Nanobody variants against a Solirubrobacter histidine kinase

Target, a histidine kinase from Solirubrobacter: MSEIRTLVGEAAIPVALDTTGEPRHVPEIVGASAHRVIRTALDAASSASEASVVIEYVPGALVIQVDDDGGGRCSRDFAELRELAAALGGGLRATAGPDGFRVRAWLPTEGQPPSPGAPPAPR

Starting binder, numbered sequentially along the chain: QLQLQESGPGLVKPSETLSLTCTVSKGSVSFRLFLWGWIRQPPGKGLEWIGHIRSTGTAEYEPSLENRVTISVDTSKNQFSLKLSSVTAADTAVYYCARFDIFGELSHRGQGTLVTVSS

Modelled complex:
Amino acid sequence: MSEIRTLVGEAAIPVALDTTGEPRHVPEIVGASAHRVIRTALDAASSASEASVVIEYVPGALVIQVDDDGGGRCSRDFAELRELAAALGGGLRATAGPDGFRVRAWLPTEGQPPSPGAPPAPR
Amino acid sequence: QLQLQESGPGLVKPSETLSLTCTVSKGSVSFRLFLWGWIRQPPGKGLEWIGHIRSTGTAEYEPSLENRVTISVDTSKNQFSLKLSSVTAADTAVYYCARFDIFGELSHRGQGTLVTVSS
């Protein structure tokens, strides 16, 4: 969390940072992944004048949303971030609109699936 | 930490103007990424969008209210406001000030204030 505040404060444009949900400790890999998503999304916002970062604690996951007002004309490739989120069992969606751009990532905080022979996970 | 607080009279006479102010704390109305606006909930009904405004002064309103509604922003006071003219009993509702994100989705809402239109 403090590393993310530092990252936001060092950004080249003003960034609104919000946290929602019940804050909790997350695995180190999840925290590092969240930081990487935020840094990469803000770096890619080259035409933007402002951005917003939302860190959302939900049951079983950390959700990261980065919005900027740079528009959809800039080409942005988040393949590495998408693979990073997928490795945690999550995902990433990047959406371009006429008034801005959104990166939204789901980063599960749960451990590995149960071993073979364990009771089935709930559906 | 963003906080939105509605203020204004809770009782308005028919044909008069409903006037509310939203005070923003731990955030800035000058932040151009967001839209600042109003929604309401009439008794026994769902939420209705009234309109929103950017800090630059560009506003959009619900078409059925467009001729009666004005939303304004005052960046020096970190406030925005609602005026709804020619009110009737149908305008009785809980009024919420709100912040909308760049995709027009509700991101924050105040506690709400009941405004009753009655003689």
């Amino acid at each position: 969390m403090s590393e993310i505040r530092t990252l936001v404060g060092e950004a080249a444009i003003p960034v609104a940072l919000d946290t929602t949900g019940e804050p909790r400790h997350v695995p180190e890999i999840v925290g590092a992944s969240a930081h990487r998503v935020i840094r990469t999304a803000l770096d890619a916002a080259s035409s933007a004048s402002e951005a917003s970062v939302v860190i959302e604690y939900v049951p079983g996951a950390l959700v990261i949303q980065v919005d900027d007002d740079g528009g959809g004309r800039c080409s942005r490739d988040f393949a590495e971030l998408r693979e990073l989120a997928a490795a945690l069992g999550g995902g990433l969606r990047a959406t371009a609109g006429p008034d801005g751009f959104r990166v939204r990532a789901w980063l599960p905080t749960e451990g590995q699936p149960p071993s073979p022979g364990a009771p089935p996970a709930p559906r | 930490q963003l906080q939105l607080q509605e203020s204004g009279p809770g009782l308005v006479k028919p044909s008069e103007t409903l006037s509310l102010t939203c005070t923003v704390s731990k955030g800035s109305v000058s932040f151009r990424l967001f839209l600042w606006g109003w929604i309401r909930q009439p008794p026994g009904k769902g939420l209705e969008w009234i309109g929103h405004i950017r800090s630059t002064g560009t506003a959009e309103y619900e078409p059925s209210l467009e001729n009666r509604v004005t939303i304004s922003v005052d960046t020096s006071k970190n406030q925005f406001s609602l005026k709804l003219s020619s009110v009737t009993a149908a305008d009785t509702a809980v009024y919420y000030c709100a912040r909308f994100d760049i995709f027009g989705e509700l991101s924050h809402r105040g506690q709400g204030t009941l405004v009753t239109v009655s003689s």

All structures and binding effects here are computed predictions, not measurements.

1. Q: Binder Arg32 bonds to target Ser49 and Glu50, Ile102 touches target Asp67 and Gly100, and Phe103 covers target Thr95, Gly97 and Arg102. If I introduce Arg32 to Lys, Ile102 to Phe and Phe103 to Gly, what happens to binding?

A: Predicted binding falls sharply, so the starting binder remains the parent sequence. No reliable pose emerges to show which substitution is responsible.

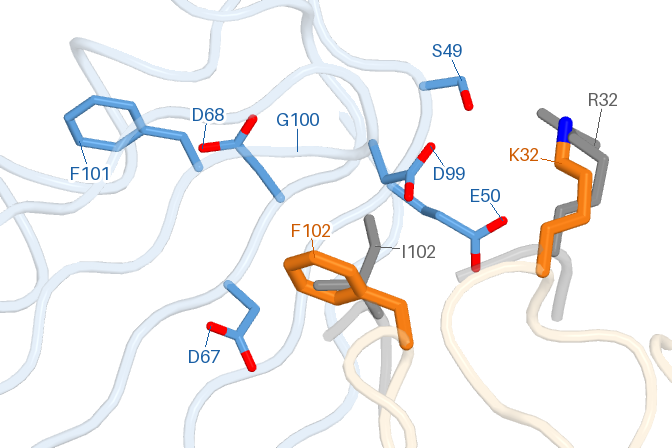
Arg32 to Lys and Ile102 to Phe near target Glu50, Asp67 and Gly100, with old side chains gray, new ones orange and target residues blue. Each close-up shows one of several predicted models, with close polar atoms joined by dashes; the description keeps to bonds found in a majority of the models.

2. Q: Binder Phe34 rests on target Ala16 and Ser52, and Ile102 on target Asp67 and Gly100. Would I regret ordering Phe34 to Trp with Ile102 to Asn?

A: Probably; predicted binding worsens. Trp34 keeps only target Ser52, while Asn102 hydrogen-bonds to the backbone of target Asp99. That bond may not repay the lost packing.

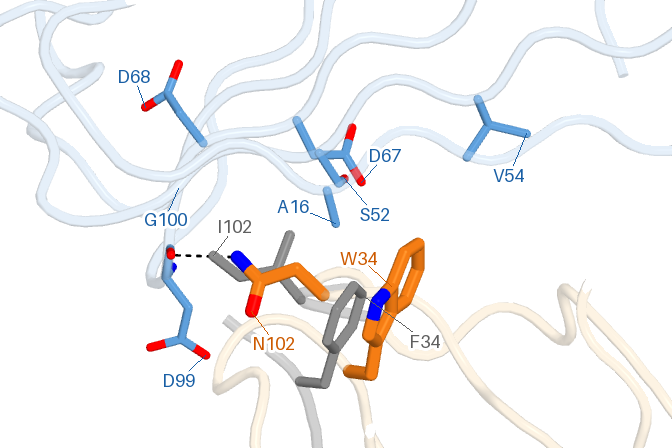
Phe34 to Trp and Ile102 to Asn near target Ala16, Ser52 and Asp99.

3. Q: Binder Phe31 touches target Pro14, Val15, Ala16 and Glu50, while Leu35 makes no lasting contact. Do Phe31 to Met and Leu35 to Ala disrupt association?

A: No, predicted association improves, and this mutant becomes the parent sequence. Met31 keeps target Ala16 and Glu50, Ala35 stays off the interface, and binder Leu33 adds packing against target Glu50. These contacts do not clearly explain the gain.

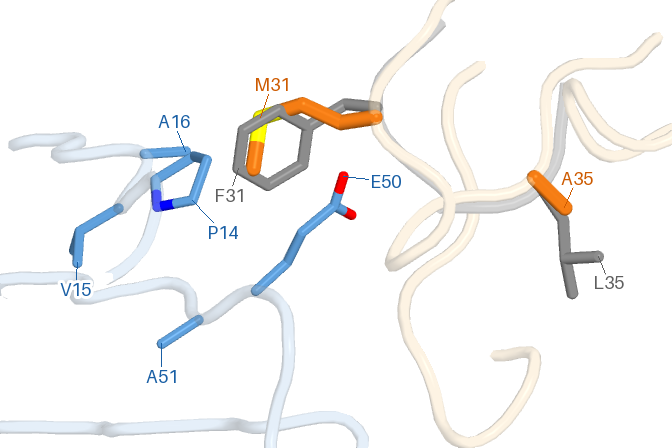
Phe31 to Met and Leu35 to Ala, with target Pro14, Ala16 and Glu50.

4. Q: Binder Leu33 makes a backbone hydrogen bond to target Glu50 and lies against Glu50, Ala51, Ser52, Asp68 and Asp69. What happens with Leu33 to Ile?

A: Predicted binding increases, and the substitution joins the parent sequence. Ile33 keeps the bond and trades target Asp69 for Asp67, while binder Met31 reaches target Pro14. Branching nearer the backbone may fit this surface better.

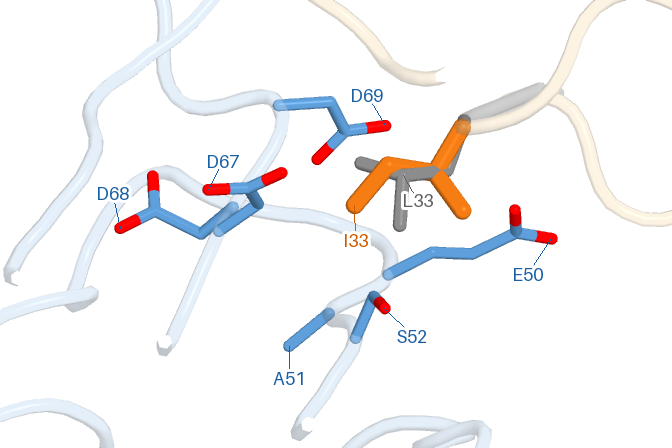
Leu33 to Ile near target Glu50, Ser52, Asp67 and Asp69.

5. Q: Binder Met31 touches target Pro14, Ala16 and Glu50. Is Met31 to Phe something I'd regret ordering?

A: Not really; predicted binding is about the same, and the parent sequence keeps Met31. Phe31 exchanges target Glu50 for Val15, binder Gln1 reaches target Thr19 and Gly21, and binder Arg32 forms a salt bridge with target Glu50. Either hydrophobic residue seems adequate, hinting that Ala35 contributed to the gain in mutant 3.

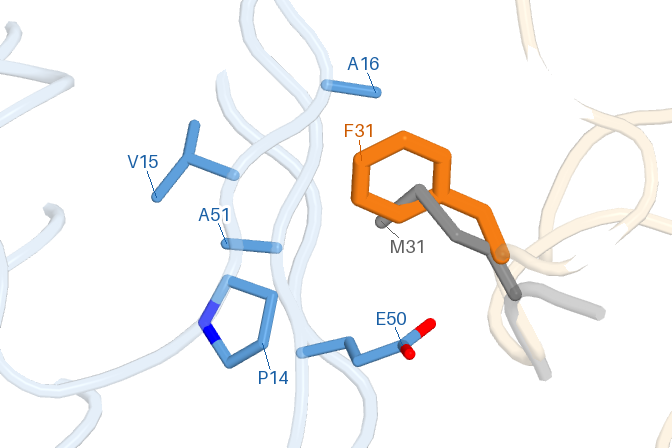
Met31 to Phe near target Pro14, Val15 and Ala16.

6. Q: Binder Ile33 lies along target Glu50 through Ser52, Asp67 and Asp68, and Phe34 meets target Ala16 and Ser52. Do Ile33 to Arg and Phe34 to Ser disrupt association?

A: Yes, predicted association suffers severely. No dependable complex is modelled, plausibly because a charged and a small polar residue cannot replace the hydrophobic packing.

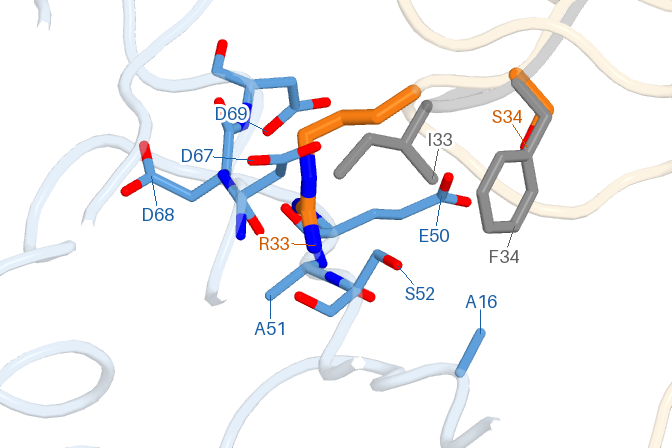
Ile33 to Arg and Phe34 to Ser, overlaid on the parent pose near target Ala16, Ser52 and Asp68.

7. Q: Binder Arg32 hydrogen-bonds to target Ser49 and Glu50, and Phe34 touches target Ala16 and Ser52. What happens if I introduce Arg32 to Thr and Phe34 to Tyr?

A: Predicted binding decreases greatly. Thr32 bonds to target Glu50 and Asp69, Tyr34 keeps the old ring's partners, and binder Met31 loses target Pro14. Removing a positive charge beside acidic residues, or burying a hydroxyl, could be the cost.

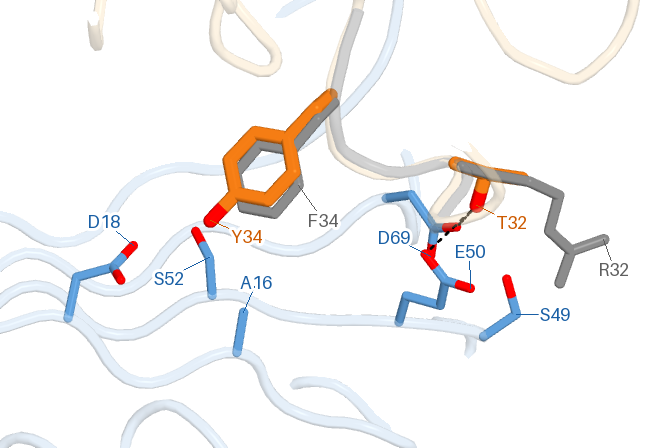
Arg32 to Thr and Phe34 to Tyr near target Glu50, Ser52 and Asp69.

8. Q: Binder Asp101 pairs with target Arg102 near the like-charged Asp67, and Phe103 covers target Thr95 through Gly97 and Arg102. Would I regret Asp101 to Arg with Phe103 to Gly?

A: Probably; predicted binding gets worse. Arg101 only grazes target Val54, Gln65, Asp67 and Arg102, and Gly103 scarcely reaches target Asp99. Losing the ring, the salt bridge or both may explain it.

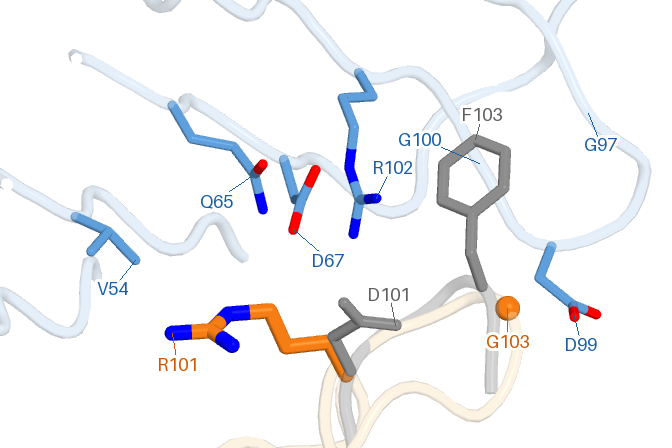
Asp101 to Arg and Phe103 to Gly near target Asp67, Gly97 and Arg102.

9. Q: Binder Met31 touches target Pro14, Ala16 and Glu50; binder Arg99 pairs with target Asp18; binder Ile102 meets target Asp67, Asp69, Asp99 and Gly100. Do Met31 to Val, Arg99 to His and Ile102 to Arg disrupt association?

A: Yes, the predicted loss is large. No trustworthy pose results, despite the new arginine's acidic surroundings, so the cause remains unresolved.

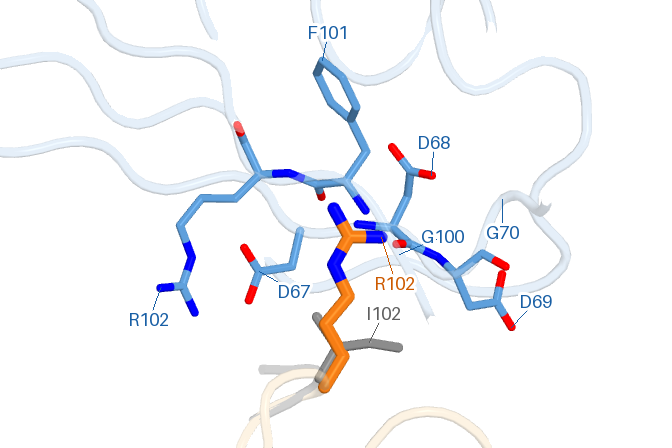
Ile102 to Arg, overlaid on the parent pose near target Asp67, Asp69 and Gly100.

10. Q: Binder Met31 touches target Pro14, Ala16 and Glu50, Phe34 touches target Ala16 and Ser52, and binder Phe100 has no stable contact. What happens with Met31 to Phe, Phe34 to Trp and Phe100 to Trp?

A: Predicted binding increases, and all three enter the parent sequence. Phe31 covers target Pro14 through Ala16, Trp34 extends to target Val54, and binder Gln1 engages target Thr19 through Gly21. Trp100 makes no lasting contact. Since Phe31 alone is neutral, the larger ring at 34 or an indirect effect of Trp100 may be responsible, although mutant 2 shows that Trp34 guarantees no gain.

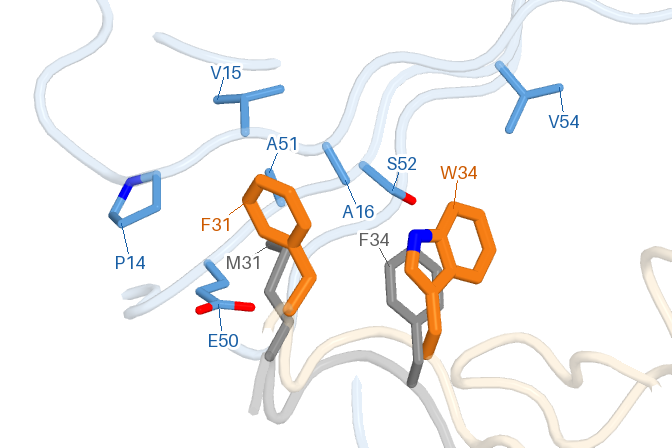
Met31 to Phe and Phe34 to Trp near target Pro14, Ala16, Ser52 and Val54.

11. Q: Binder Arg99 and Asp101 form salt bridges with target Asp18 and Arg102, respectively. Would I regret ordering Arg99 to Tyr with Asp101 to Phe?

A: Not really; predicted binding holds about level, and the parent sequence stands. Tyr99 and binder Leu2 hydrogen-bond to target Asp18, while the new Phe rests on target Val54 and Gln65. These contacts may offset the lost charge pairs.

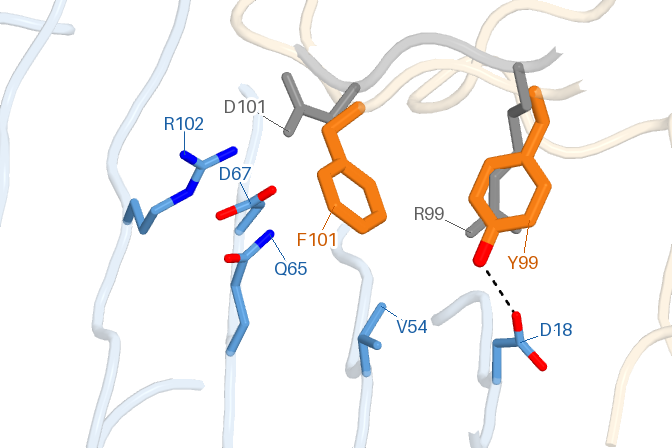
Arg99 to Tyr and Asp101 to Phe near target Asp18, Val54 and Gln65.

12. Q: Binder Phe31 covers target Pro14 through Ala16, Arg32 and Ile33 bond to target Glu50, and Ile33 also meets target Ala51, Ser52, Asp68 and Asp69. Do Phe31 to Leu, Arg32 to Gln and Ile33 to Asn disrupt association?

A: Yes, predicted association is far weaker, with no convincing pose. Removing charge and hydrophobic surface together may unseat this loop, CDR1.

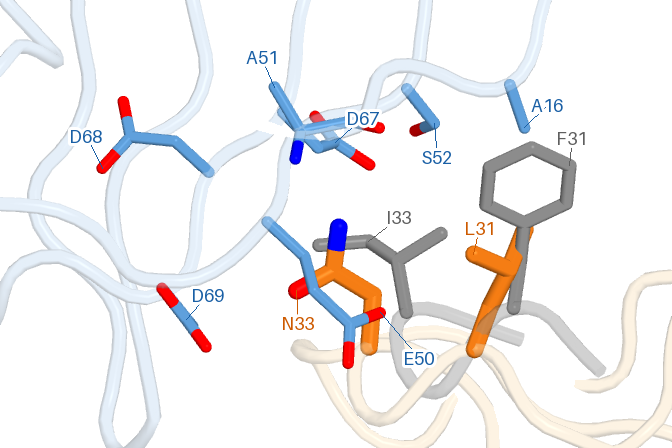
Phe31 to Leu and Ile33 to Asn near target Ala16, Glu50 and Ser52.

13. Q: Binder Arg99 pairs with target Asp18, and Asp101 with target Arg102. What happens if I introduce Arg99 to Tyr and Asp101 to Gln?

A: Predicted binding stays roughly put, and neither is carried forward. Tyr99 and binder Leu2 again bond to target Asp18, while Gln101 bonds to target Gln65 and Arg102. Neutral hydrogen bonds apparently can stand in for these salt bridges.

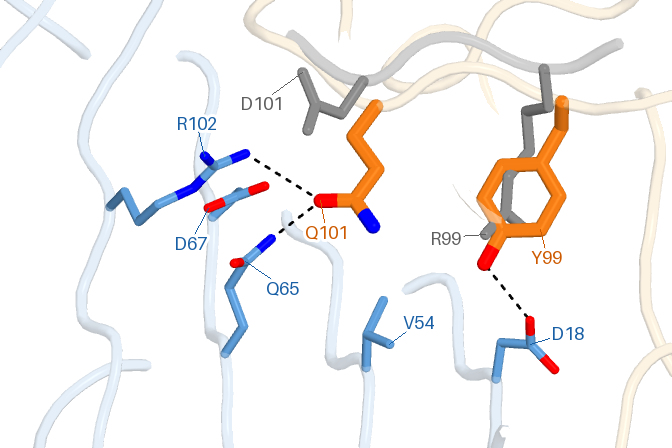
Arg99 to Tyr and Asp101 to Gln near target Asp18, Gln65 and Arg102.

14. Q: Binder Phe103 spans target Thr95 through Gly97 and Gly100 through Arg102. Is Phe103 to Ala something I'd regret ordering?

A: Probably; predicted binding weakens. Ala103 merely brushes target Arg102. This lone substitution isolates the ring's contribution, which likely comes from covering strands whose small residues leave room for a broad side chain.

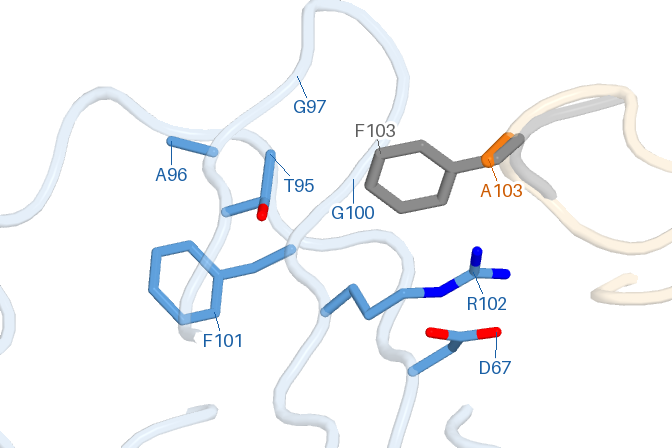
Phe103 to Ala near target Thr95, Gly97 and Arg102.

15. Q: Binder Arg32 forms a salt bridge with target Glu50, and Phe103 covers the target strands around Gly97 and Arg102. Do Arg32 to Lys and Phe103 to Ala disrupt association?

A: Yes, predicted association declines. Lys32 hydrogen-bonds to target Ser49 and Glu50 without the salt bridge, and Ala103 again hardly reaches target Arg102. The missing ring could account for the decline, leaving lysine's effect uncertain.

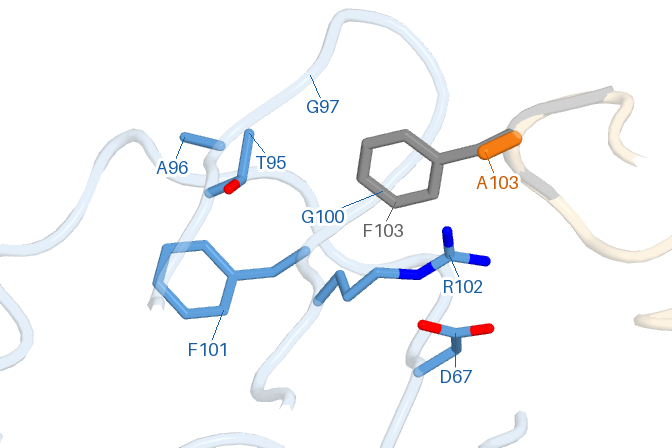
Phe103 to Ala near target Ala96, Gly100 and Arg102.

16. Q: Binder Phe31 covers target Pro14 through Ala16, Asp101 pairs with target Arg102, and Phe103 lies around target Gly97. What happens with Phe31 to Asn, Asp101 to Arg and Phe103 to Val?

A: Predicted binding drops steeply, and no reliable pose remains. Losing both rings and placing a positive charge near target Arg102 may each contribute.

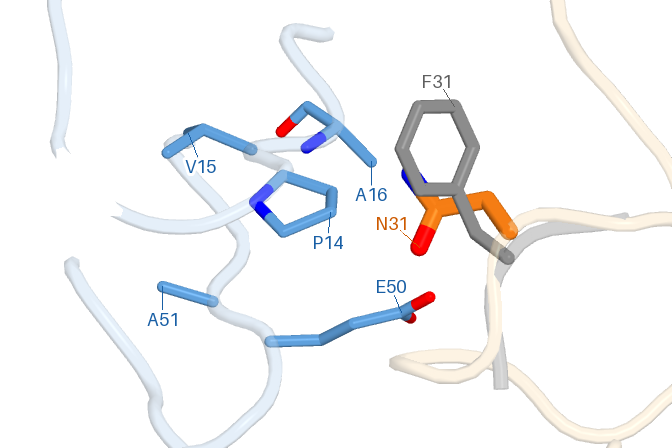
Phe31 to Asn, overlaid on the parent pose near target Pro14, Val15 and Ala16.

17. Q: Binder Ile33 contacts target Glu50 through Ser52, Asp68 and Asp69; Trp34 touches target Ala16, Ser52 and Val54; Ile102 meets target Asp67, Asp69 and Asp99. Would I regret Ile33 to Thr, Trp34 to Phe and Ile102 to Phe?

A: Probably; predicted binding is far worse. Thr33 touches only target Glu50, without the backbone bond, Phe34 keeps only target Ser52, and Phe102 rests on target Asp99 and Gly100. Binder Arg32 switches its salt bridge from target Glu50 to Asp69, suggesting that CDR1 has shifted.

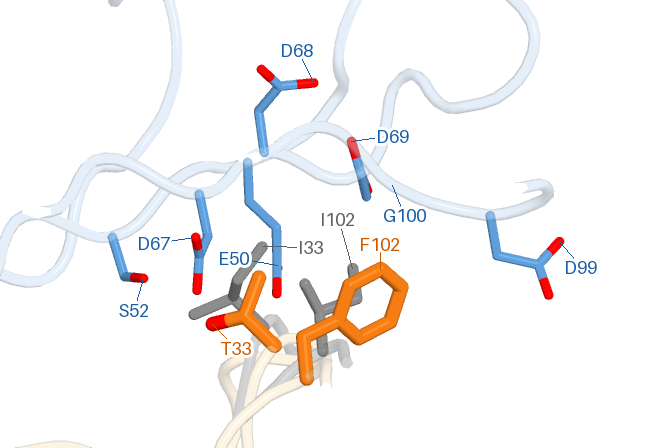
Ile33 to Thr and Ile102 to Phe near target Glu50, Asp69 and Asp99.

Mutant 10 is the best overall and is predicted to bind far better than the start. Its net substitutions are Leu33 to Ile, Phe34 to Trp, Leu35 to Ala and Phe100 to Trp.

Final binder: QLQLQESGPGLVKPSETLSLTCTVSKGSVSFRIWAWGWIRQPPGKGLEWIGHIRSTGTAEYEPSLENRVTISVDTSKNQFSLKLSSVTAADTAVYYCARWDIFGELSHRGQGTLVTVSS

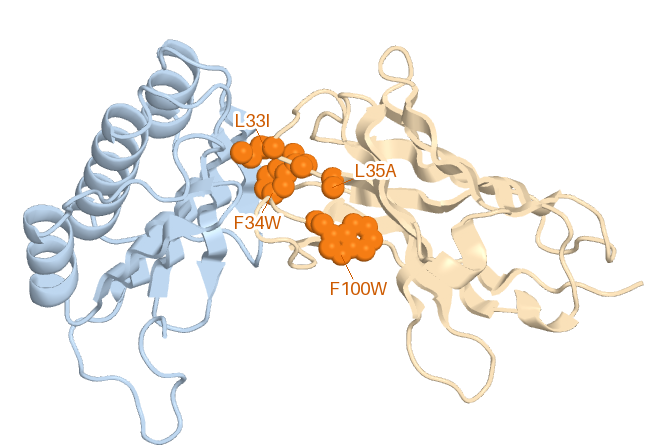
The final complex, with the target pale blue, the binder pale orange and side chains that differ from the start as orange spheres.

The predictions favor a binder that lays hydrophobic side chains across the target's strands. The clearest evidence supports Ile33 against target Ala51 and Ser52, and Phe103 over target Thr95 through Gly97 and Arg102. Binder position 31 accepts Phe or Met beside target Pro14 and Ala16. Combined substitutions suggest, less firmly, keeping binder Arg32 for target Glu50, Trp34 for target Ala16 and Val54, and Ile102 beside target Asp67. Any benefit from binder Ala35 or Trp100 is probably indirect.

Binder positions 99 and 101 are more permissive, accepting Tyr paired with Phe or Gln in place of their charges. The predictions disfavor shrinking binder Phe103, and also disfavor every tested combination that makes position 33 polar, replaces Arg32 or Ile102, or puts Arg at 101.